Editing an antibody Fv against a phage head closure protein

The target is a phage head closure protein from Eubacteriales: MWCDTLELGKLEIAVNDNGVEEETITTREVFCNEKSVTTNEYYQSSQNGNEIKIIFEVKQIDYEKEQFVLYENETYKIIRTYKTNSEDIELHCALKEGLA

The starting Fv, its heavy chain (HC) and light chain (LC) each numbered sequentially: VH: QVQLQESGPGLVKPSQTLSLTCSFSGFSFSNPFLEIGWIRQPSGKGLEWLAYIDPDDFKEYNPSLKSRLTISKDTSKNQVSLKITSVTAADTAVYFCARVINTLFAYWGQGTLVTVSS VL: DIQMTQSTSSLSASVGDRVTITCRASQRIDKYLAWYQQKPGKAVKLLIYYKTNLFSGVPSRFSGSGSGTDYTLTISSLQQEDFATYFCQQSDDLPLTFGQGTKLEIK

The two are predicted to dock like this:
Amino acid sequence: MWCDTLELGKLEIAVNDNGVEEETITTREVFCNEKSVTTNEYYQSSQNGNEIKIIFEVKQIDYEKEQFVLYENETYKIIRTYKTNSEDIELHCALKEGLA
Amino acid sequence: QVQLQESGPGLVKPSQTLSLTCSFSGFSFSNPFLEIGWIRQPSGKGLEWLAYIDPDDFKEYNPSLKSRLTISKDTSKNQVSLKITSVTAADTAVYFCARVINTLFAYWGQGTLVTVSS
Amino acid sequence: DIQMTQSTSSLSASVGDRVTITCRASQRIDKYLAWYQQKPGKAVKLLIYYKTNLFSGVPSRFSGSGSGTDYTLTISSLQQEDFATYFCQQSDDLPLTFGQGTKLEIK
């Protein structure tokens, strides 16, 4: 359903008040579809040590190699991407813990 | 003051497991984006990335070595460990750990030499 | 895997010279190119990230550039402390890969 939205989060380097590079996340909002994780995808990701919790579908033109998805007050790490056709891309995400 | 230091066995016999520890200070796994990685350099050769790990235990391995590598962390000690199984002379190298910022190796240890010799 | 090639393994120059070290990627990697300095007995240092960005604490005589698959590190006025080996690294795709290194020797 393309009327849902998420925020793509890009990890960037910013210089802090002490002149030292630190991580920061810059976000922008895009349209998406939430997709169910299949049983096969779940088992394969668990065997690799990265558990896929959720899959989002976004337009390829909207994806700029961001590392995170913020959706419904959760932060996810994009573990892999998969182009499903000429226009769409799936973001296979695991929960990013340690954030608010 | 960011600091990293590698510690390792110096000498390992072929077919054994090589174990390395990275101890670091000036940052900790309370930073949810902290990643620690391992890089090696065989004598007279280039650098080869091995693995990195974050606070959530997300891990990436160099696929050429993935079947022999295990990376792990001890958050209470600010330590990251790397194990390489079934070593051969090709695993003789200086091993570095580094703070990784978005796939960049921002701060490095001084390295520890490991020699695999029968 | 993305191969990073530094075709010059060794380069000699004098203090004050403008020095250029090159690196070629086997495919386009956009801005995802970093430069490192390695000196014997010292920790490796990140110099340049994202092709052109100077890491904090690195002298302004260092700069980076690139076009297509070709990337350069430039030292505008070589200093005695710049004697080192320089590596490029791509961060566009896994596995992360490095060039073979270019040793800069001061005459």

All structures and outcomes here are computed predictions, not measurements, and real binding may differ.

Trial 1: what does HC F33S with LC Y49V/S56E do? HC F33 lies against target L11, E23, I25, F68 and L99, LC Y49 against target I13, and LC S56 hydrogen-bonds to target E21.

Prediction: The modelled interaction gets weaker, so the starting design remains the baseline. The pose shifts. HC S33 keeps target L11 and hydrogen-bonds to E23 but misses the rest of the patch, while LC V49 loses target I13. Shrinking both aromatics probably uncovers too much hydrophobic surface.

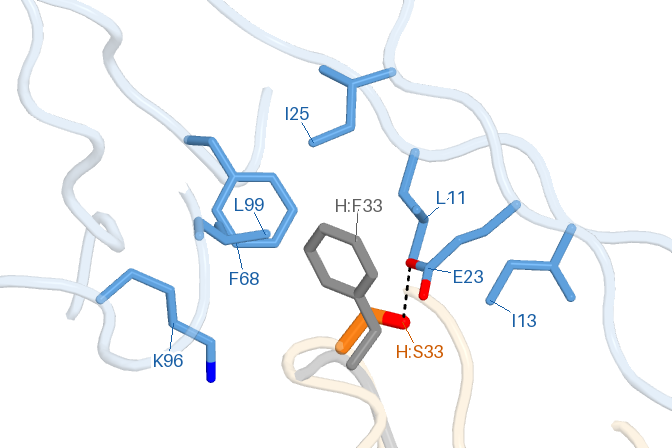
HC F33S, with the old side chain gray, the new one orange, and target residues including L11, I25 and F68 blue. Dashes in these pictures mark polar contacts in a single prediction; the description keeps to bonds found in a majority of the models.

Trial 2: how does HC F58D with LC K31V fare? HC F58 rests on target N50, K77, I79 and A94; LC K31 has no regular partner.

Prediction: The modelled interaction is far weaker, and the Fv cannot be placed reliably. Aspartate might seem to suit target K77, but it probably cannot replace a ring against that lysine's nonpolar stem and its neighbours.

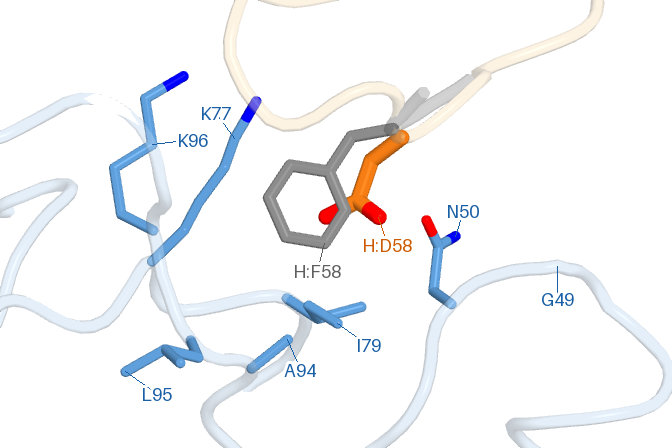
HC F58D overlaid on the baseline pose, near target N50, K77, I79 and A94.

Trial 3: what about HC F33Y/R99K with LC F55R? HC F33 covers the patch around target L11, HC R99 forms a salt bridge with target E23, and LC F55 leans on target E21.

Prediction: The modelled interaction gets stronger, and this becomes the baseline. HC Y33 still covers target L11, I25 and F68, and HC K99 keeps the bridge to target E23. LC R55 stays against target E21 and now also pairs with its charge. That is a plausible source of the gain, although no edit is tested alone.

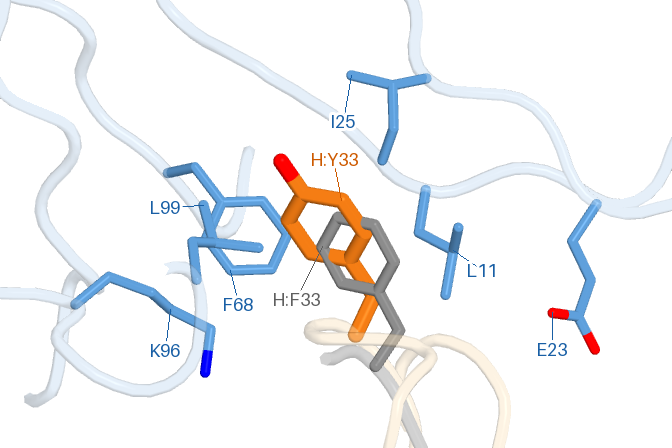
HC F33Y beside target L11, I25 and F68.

Trial 4: what follows from HC K59T/T103R with LC D92Y? The backbone of HC K59 hydrogen-bonds to target N50, and HC T103 has no lasting contact. LC D92 meets target K65 through packing, a salt bridge and a backbone hydrogen bond.

Prediction: All three edits join the baseline, as the modelled interaction strengthens. LC Y92 gives up the salt bridge but keeps the other contacts, HC T59 only grazes target N50, and HC R103 finds no partner. HC Y33 also reaches target K96. A ring may suit the stem of target K65, but the contacts do not clearly explain the gain.

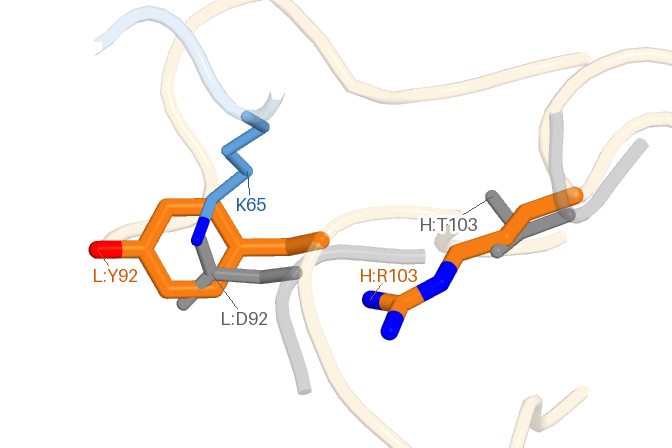
LC D92Y and HC T103R with target K65.

Trial 5: what happens with HC L34A/K99R? HC L34 just brushes target L11, and HC K99 pairs with target E23.

Prediction: The modelled interaction weakens sharply. HC R99 keeps the salt bridge, while HC Y33 loses target K96 and HC I101 loses target E12. These modest changes hardly explain the drop; HC L34 may help support its loop.

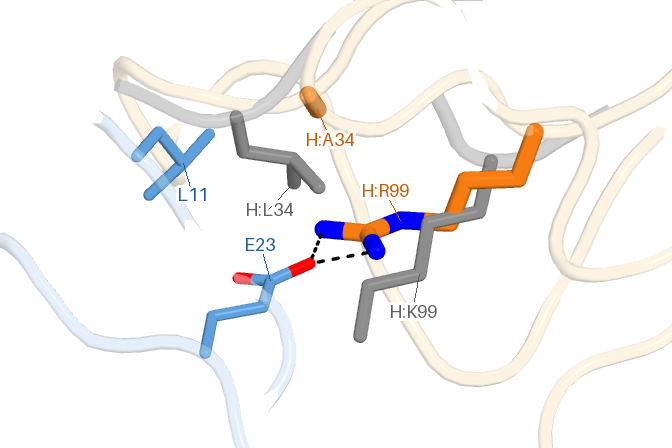
HC K99R and L34A with target L11 and E23.

Trial 6: how about HC Y33S/D54S with LC Y92D? HC Y33 touches target L11, I25, F68 and K96, HC D54 bridges target K77 and K96, and LC Y92 lies along target K65.

Prediction: A much weaker modelled interaction results, with no dependable pose. Removing both the ring on the hydrophobic patch and the acid between the lysines is the likely cause.

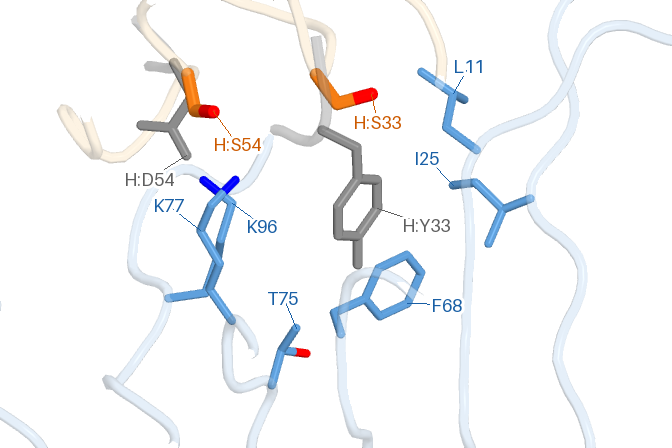
HC Y33S/D54S overlaid on the baseline pose, near target L11, F68, K77 and K96.

Trial 7: what comes of HC F58D/I101Q with LC Y50H? HC F58 sits by target K77 and I79, HC I101 spans target L11, E12, I13 and E23, and LC Y50 skims target E12.

Prediction: The modelled interaction gets far weaker, leaving the binding position uncertain. Two nonpolar side chains turn polar, probably at the expense of packing against the target's strands.

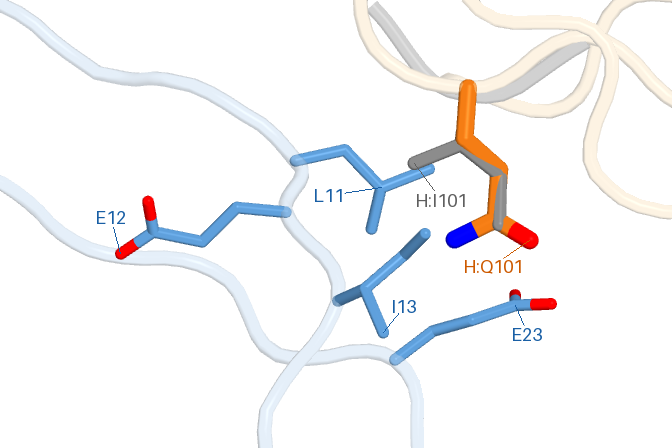
HC I101Q overlaid on the baseline pose, near target L11, E12, I13 and E23.

Trial 8: what is the effect of HC D56K/T59S with LC Y32I? HC D56 pairs with target K96 and hydrogen-bonds to the E97 backbone, and HC T59 grazes target N50. LC Y32 touches target K65 and hydrogen-bonds to the E64 backbone.

Prediction: No reliable pose emerges, and the modelled interaction is much weaker. A lysine facing target K96 could turn attraction into repulsion, though the other edits may contribute.

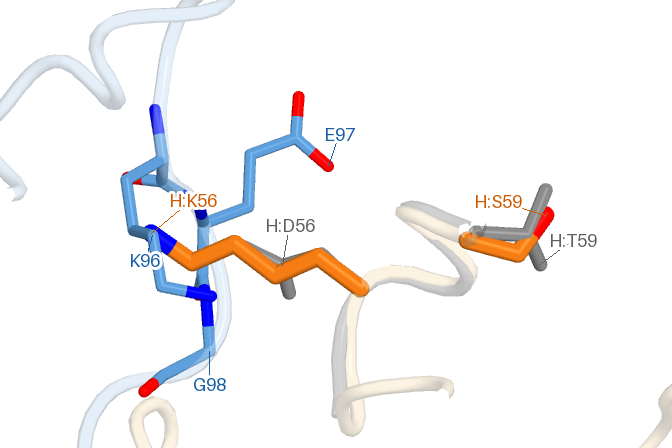
HC D56K/T59S overlaid on the baseline pose, near target K96, E97 and G98.

Trial 9: where does HC Y33F/N102S with LC R55F lead? HC Y33 covers the hydrophobic patch, HC N102 touches target Q67, and LC R55 pairs with target E21.

Prediction: The modelled interaction weakens and the pose shifts. HC F33 keeps target L11 and I25 but leaves F68, and HC S102 contacts target E12 and the L11 backbone. Salt bridges disappear between LC 55 and target E21 and between HC D54 and target K77, which may explain the decline.

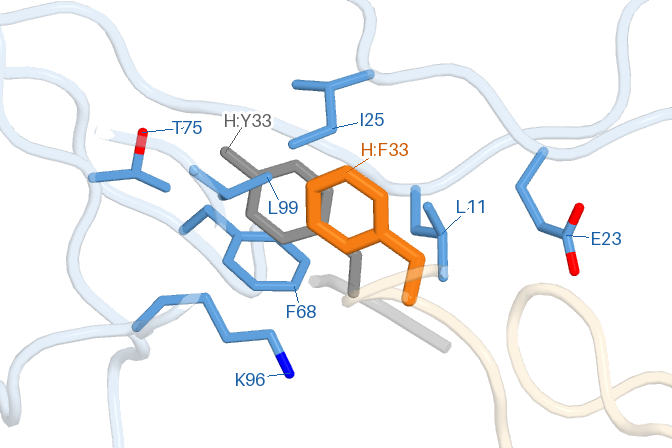
HC Y33F among target L11, I25, F68 and L99.

Trial 10: what does HC N102S with LC Y92W do? HC N102 rests against target Q67, and LC Y92 against target K65.

Prediction: The modelled interaction becomes far weaker, without a trustworthy pose. HC S102 still allows a pose in trial 9, so the bulky tryptophan is a suspect, but neither edit is isolated.

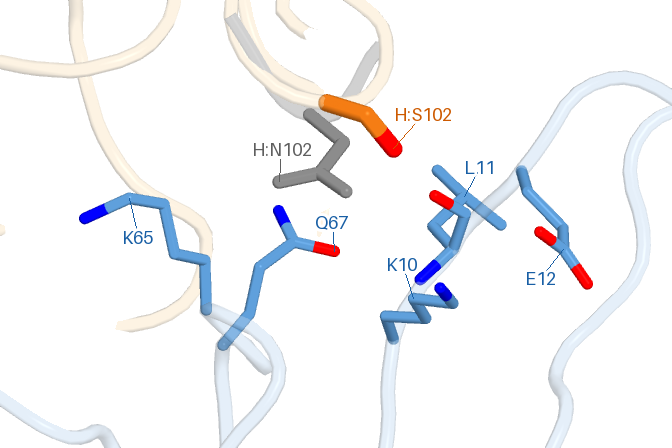
HC N102S overlaid on the baseline pose, near target L11, E12 and Q67.

Trial 11: how does HC Y33H/D54R/D56Q fare? HC Y33 occupies the hydrophobic patch, HC D54 pairs with target K77 and K96, and HC D56 with target K96.

Prediction: The modelled interaction weakens greatly, and the Fv adopts a different pose. HC H33 merely brushes target T27 and R28, while HC R54 and Q56 find no stable partners. The acids probably help anchor the Fv at its original site.

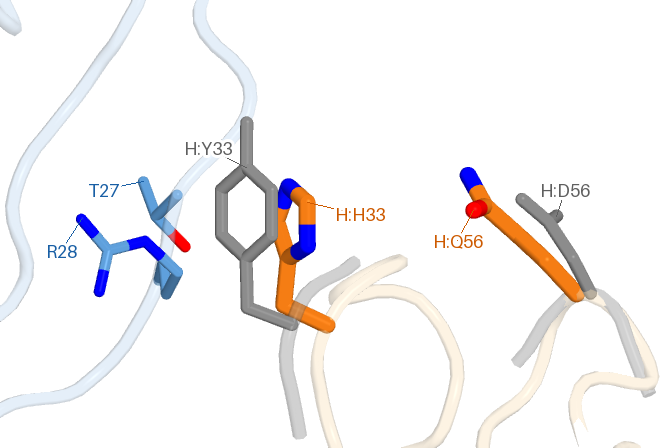
HC Y33H/D56Q near target T27 and R28, with the baseline laid onto the variant's pose.

Trial 12: what about LC Y32L/L94Y? LC Y32 contacts target K65 and the E64 backbone; LC L94 makes no consistent contact.

Prediction: A stronger modelled interaction makes this the new baseline. LC L32 keeps target K65, and LC Y94 has no steady partner. New hydrogen bonds join HC Y52 to target K77, HC N102 to the target L11 backbone, and HC R103 to the target K65 backbone, though some other contacts fade. The benefit may be indirect, through how the loops settle.

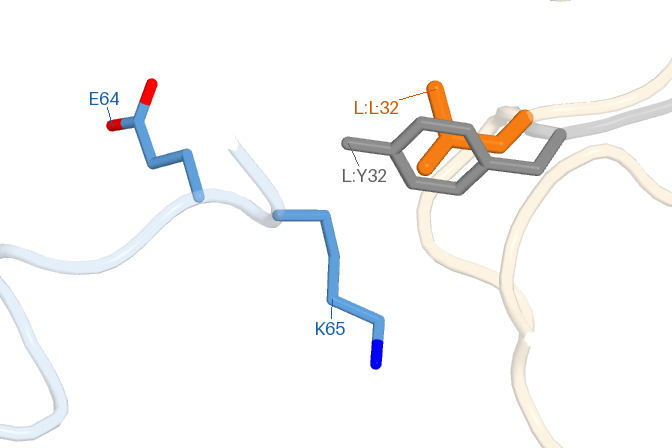
LC Y32L beside target E64 and K65.

Trial 13: what happens with HC F58N and LC Y49R? HC F58 lies on target N50 and K77, and LC Y49 on target I13.

Prediction: The modelled interaction is far weaker, and the pose is unresolved. Both sites seem to prefer a ring to a strongly polar side chain, though either edit could dominate.

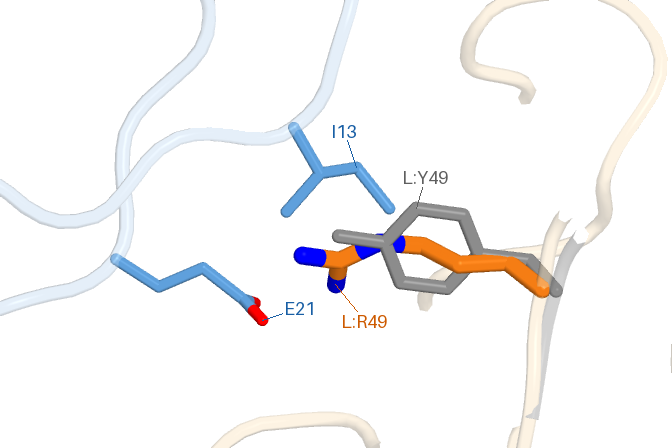
LC Y49R overlaid on the baseline pose, near target I13 and E21.

Trial 14: what follows from HC T59K with LC Y49W? HC T59 now has no regular contact, and LC Y49 covers target I13.

Prediction: The modelled interaction stays about the same, so the baseline stands. LC W49 still covers target I13, suggesting that either ring serves, and HC K59 only skims target N48 and N50.

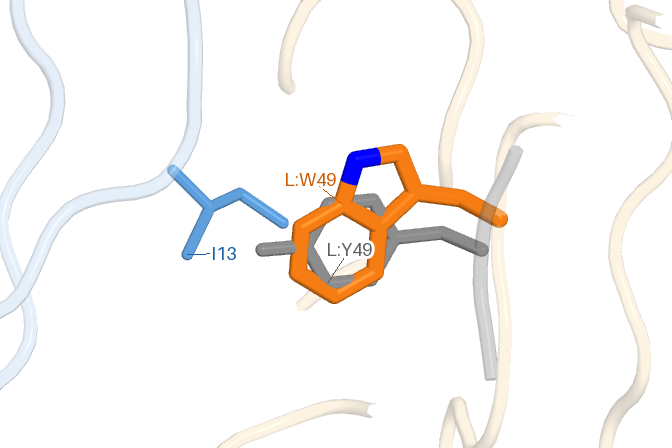
LC Y49W beside target I13.

Trial 15: how about HC R103Q with LC R55Y? HC R103 hydrogen-bonds to the target K65 backbone, and LC R55 pairs with target E21.

Prediction: The modelled interaction gets much weaker. HC Q103 loses the backbone bond, while LC Y55 touches target I13 and offers E21 a hydrogen bond in place of a salt bridge. The charge and reach of one or both arginines probably matter.

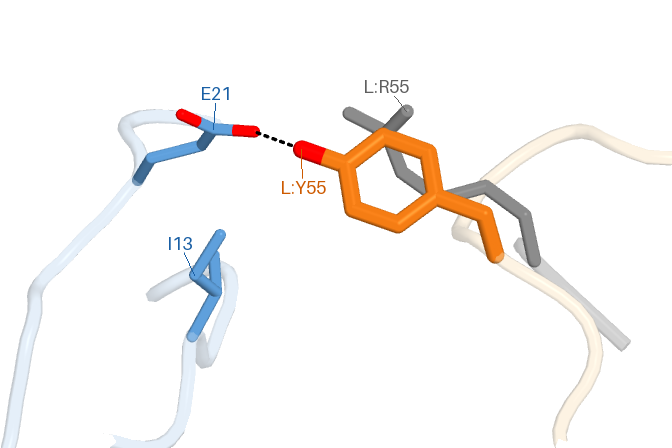
LC R55Y with target I13 and E21.

Trial 16: what comes of HC P55A/D57N with LC Y49W? HC P55 grazes target K96, HC D57 has no lasting partner, and LC Y49 rests on target I13.

Prediction: Little changes in the modelled interaction, and the edits are not kept. LC W49 retains target I13, HC A55 has no steady contact, and HC N57 brushes target N50. Both HC positions appear peripheral.

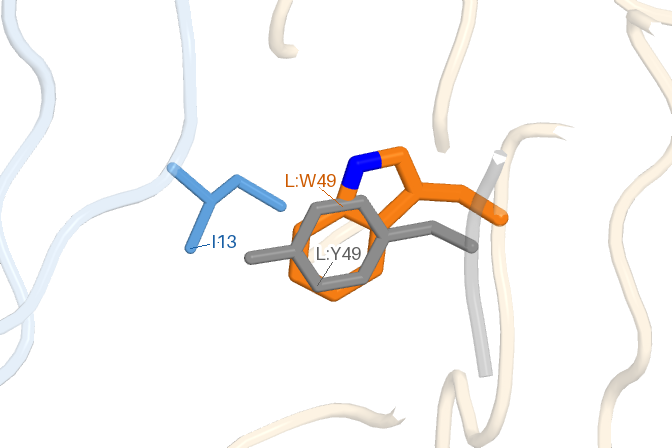
LC Y49W next to target I13.

Trial 17: what does HC S30G/R103K do? HC S30 has no regular target contact, and HC R103 bonds to the target K65 backbone.

Prediction: The modelled interaction is far weaker. HC K103 lacks that bond, and HC N102 loses its own to the target L11 backbone. Positive charge alone may not replace arginine's hydrogen-bonding group, although glycine could also loosen the first HC loop.

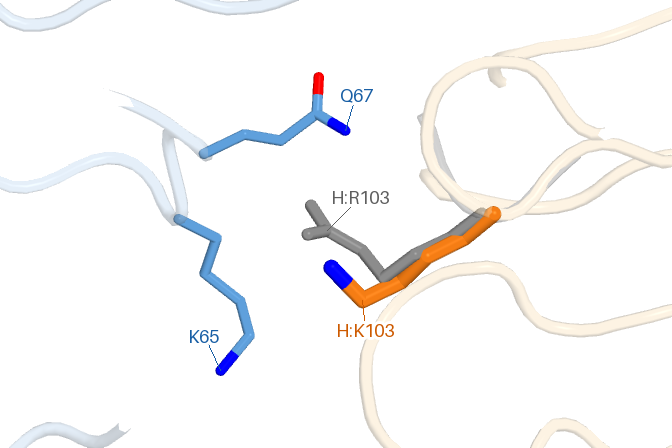
HC R103K with target K65 and Q67.

The best design is the baseline from trial 12, carrying HC F33Y/K59T/R99K/T103R and LC Y32L/F55R/D92Y/L94Y. Its modelled interaction is far stronger than the starting design's, and its interface is predicted with moderate confidence.

Its sequence is: VH: QVQLQESGPGLVKPSQTLSLTCSFSGFSFSNPYLEIGWIRQPSGKGLEWLAYIDPDDFTEYNPSLKSRLTISKDTSKNQVSLKITSVTAADTAVYFCAKVINRLFAYWGQGTLVTVSS VL: DIQMTQSTSSLSASVGDRVTITCRASQRIDKLLAWYQQKPGKAVKLLIYYKTNLRSGVPSRFSGSGSGTDYTLTISSLQQEDFATYFCQQSYDYPLTFGQGTKLEIK

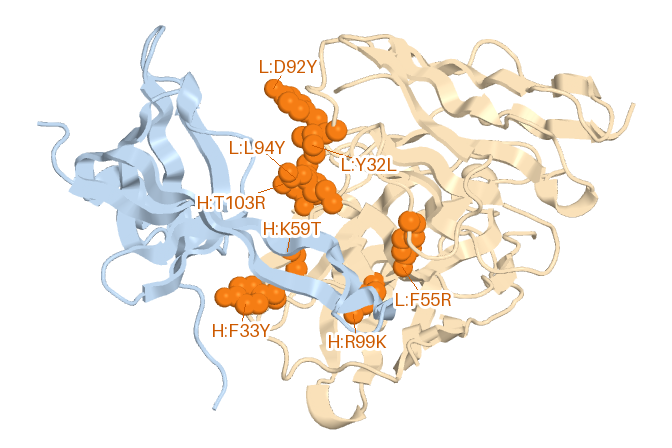
The final complex, with the target pale blue, the binder pale orange, and side chains that differ from the start as orange spheres.

Against this target, the predictions favor hydrophobic cover combined with matched charges, though every preference is inferred from grouped edits. The cover comes from tyrosine at HC 33 on target L11, I25 and F68, phenylalanine at HC 58 on target N50 and K77, and isoleucine at HC 101 on target L11 and I13. Tyrosine or tryptophan suits LC 49 on target I13, and LC L32 and Y92 suit target K65.

For charge, they favor acids at HC 35, 54 and 56 facing target K77 and K96, lysine at HC 99 for target E23, and arginine at LC 55 for target E21. Arginine at HC 103 and asparagine at HC 102 add hydrogen bonds to the target's backbone. The predictions argue against replacing the contact rings with small polar residues, removing or reversing the charges at HC 54 and 56, and swapping out either arginine, while HC 55, 57 and 59 appear to leave room for variation.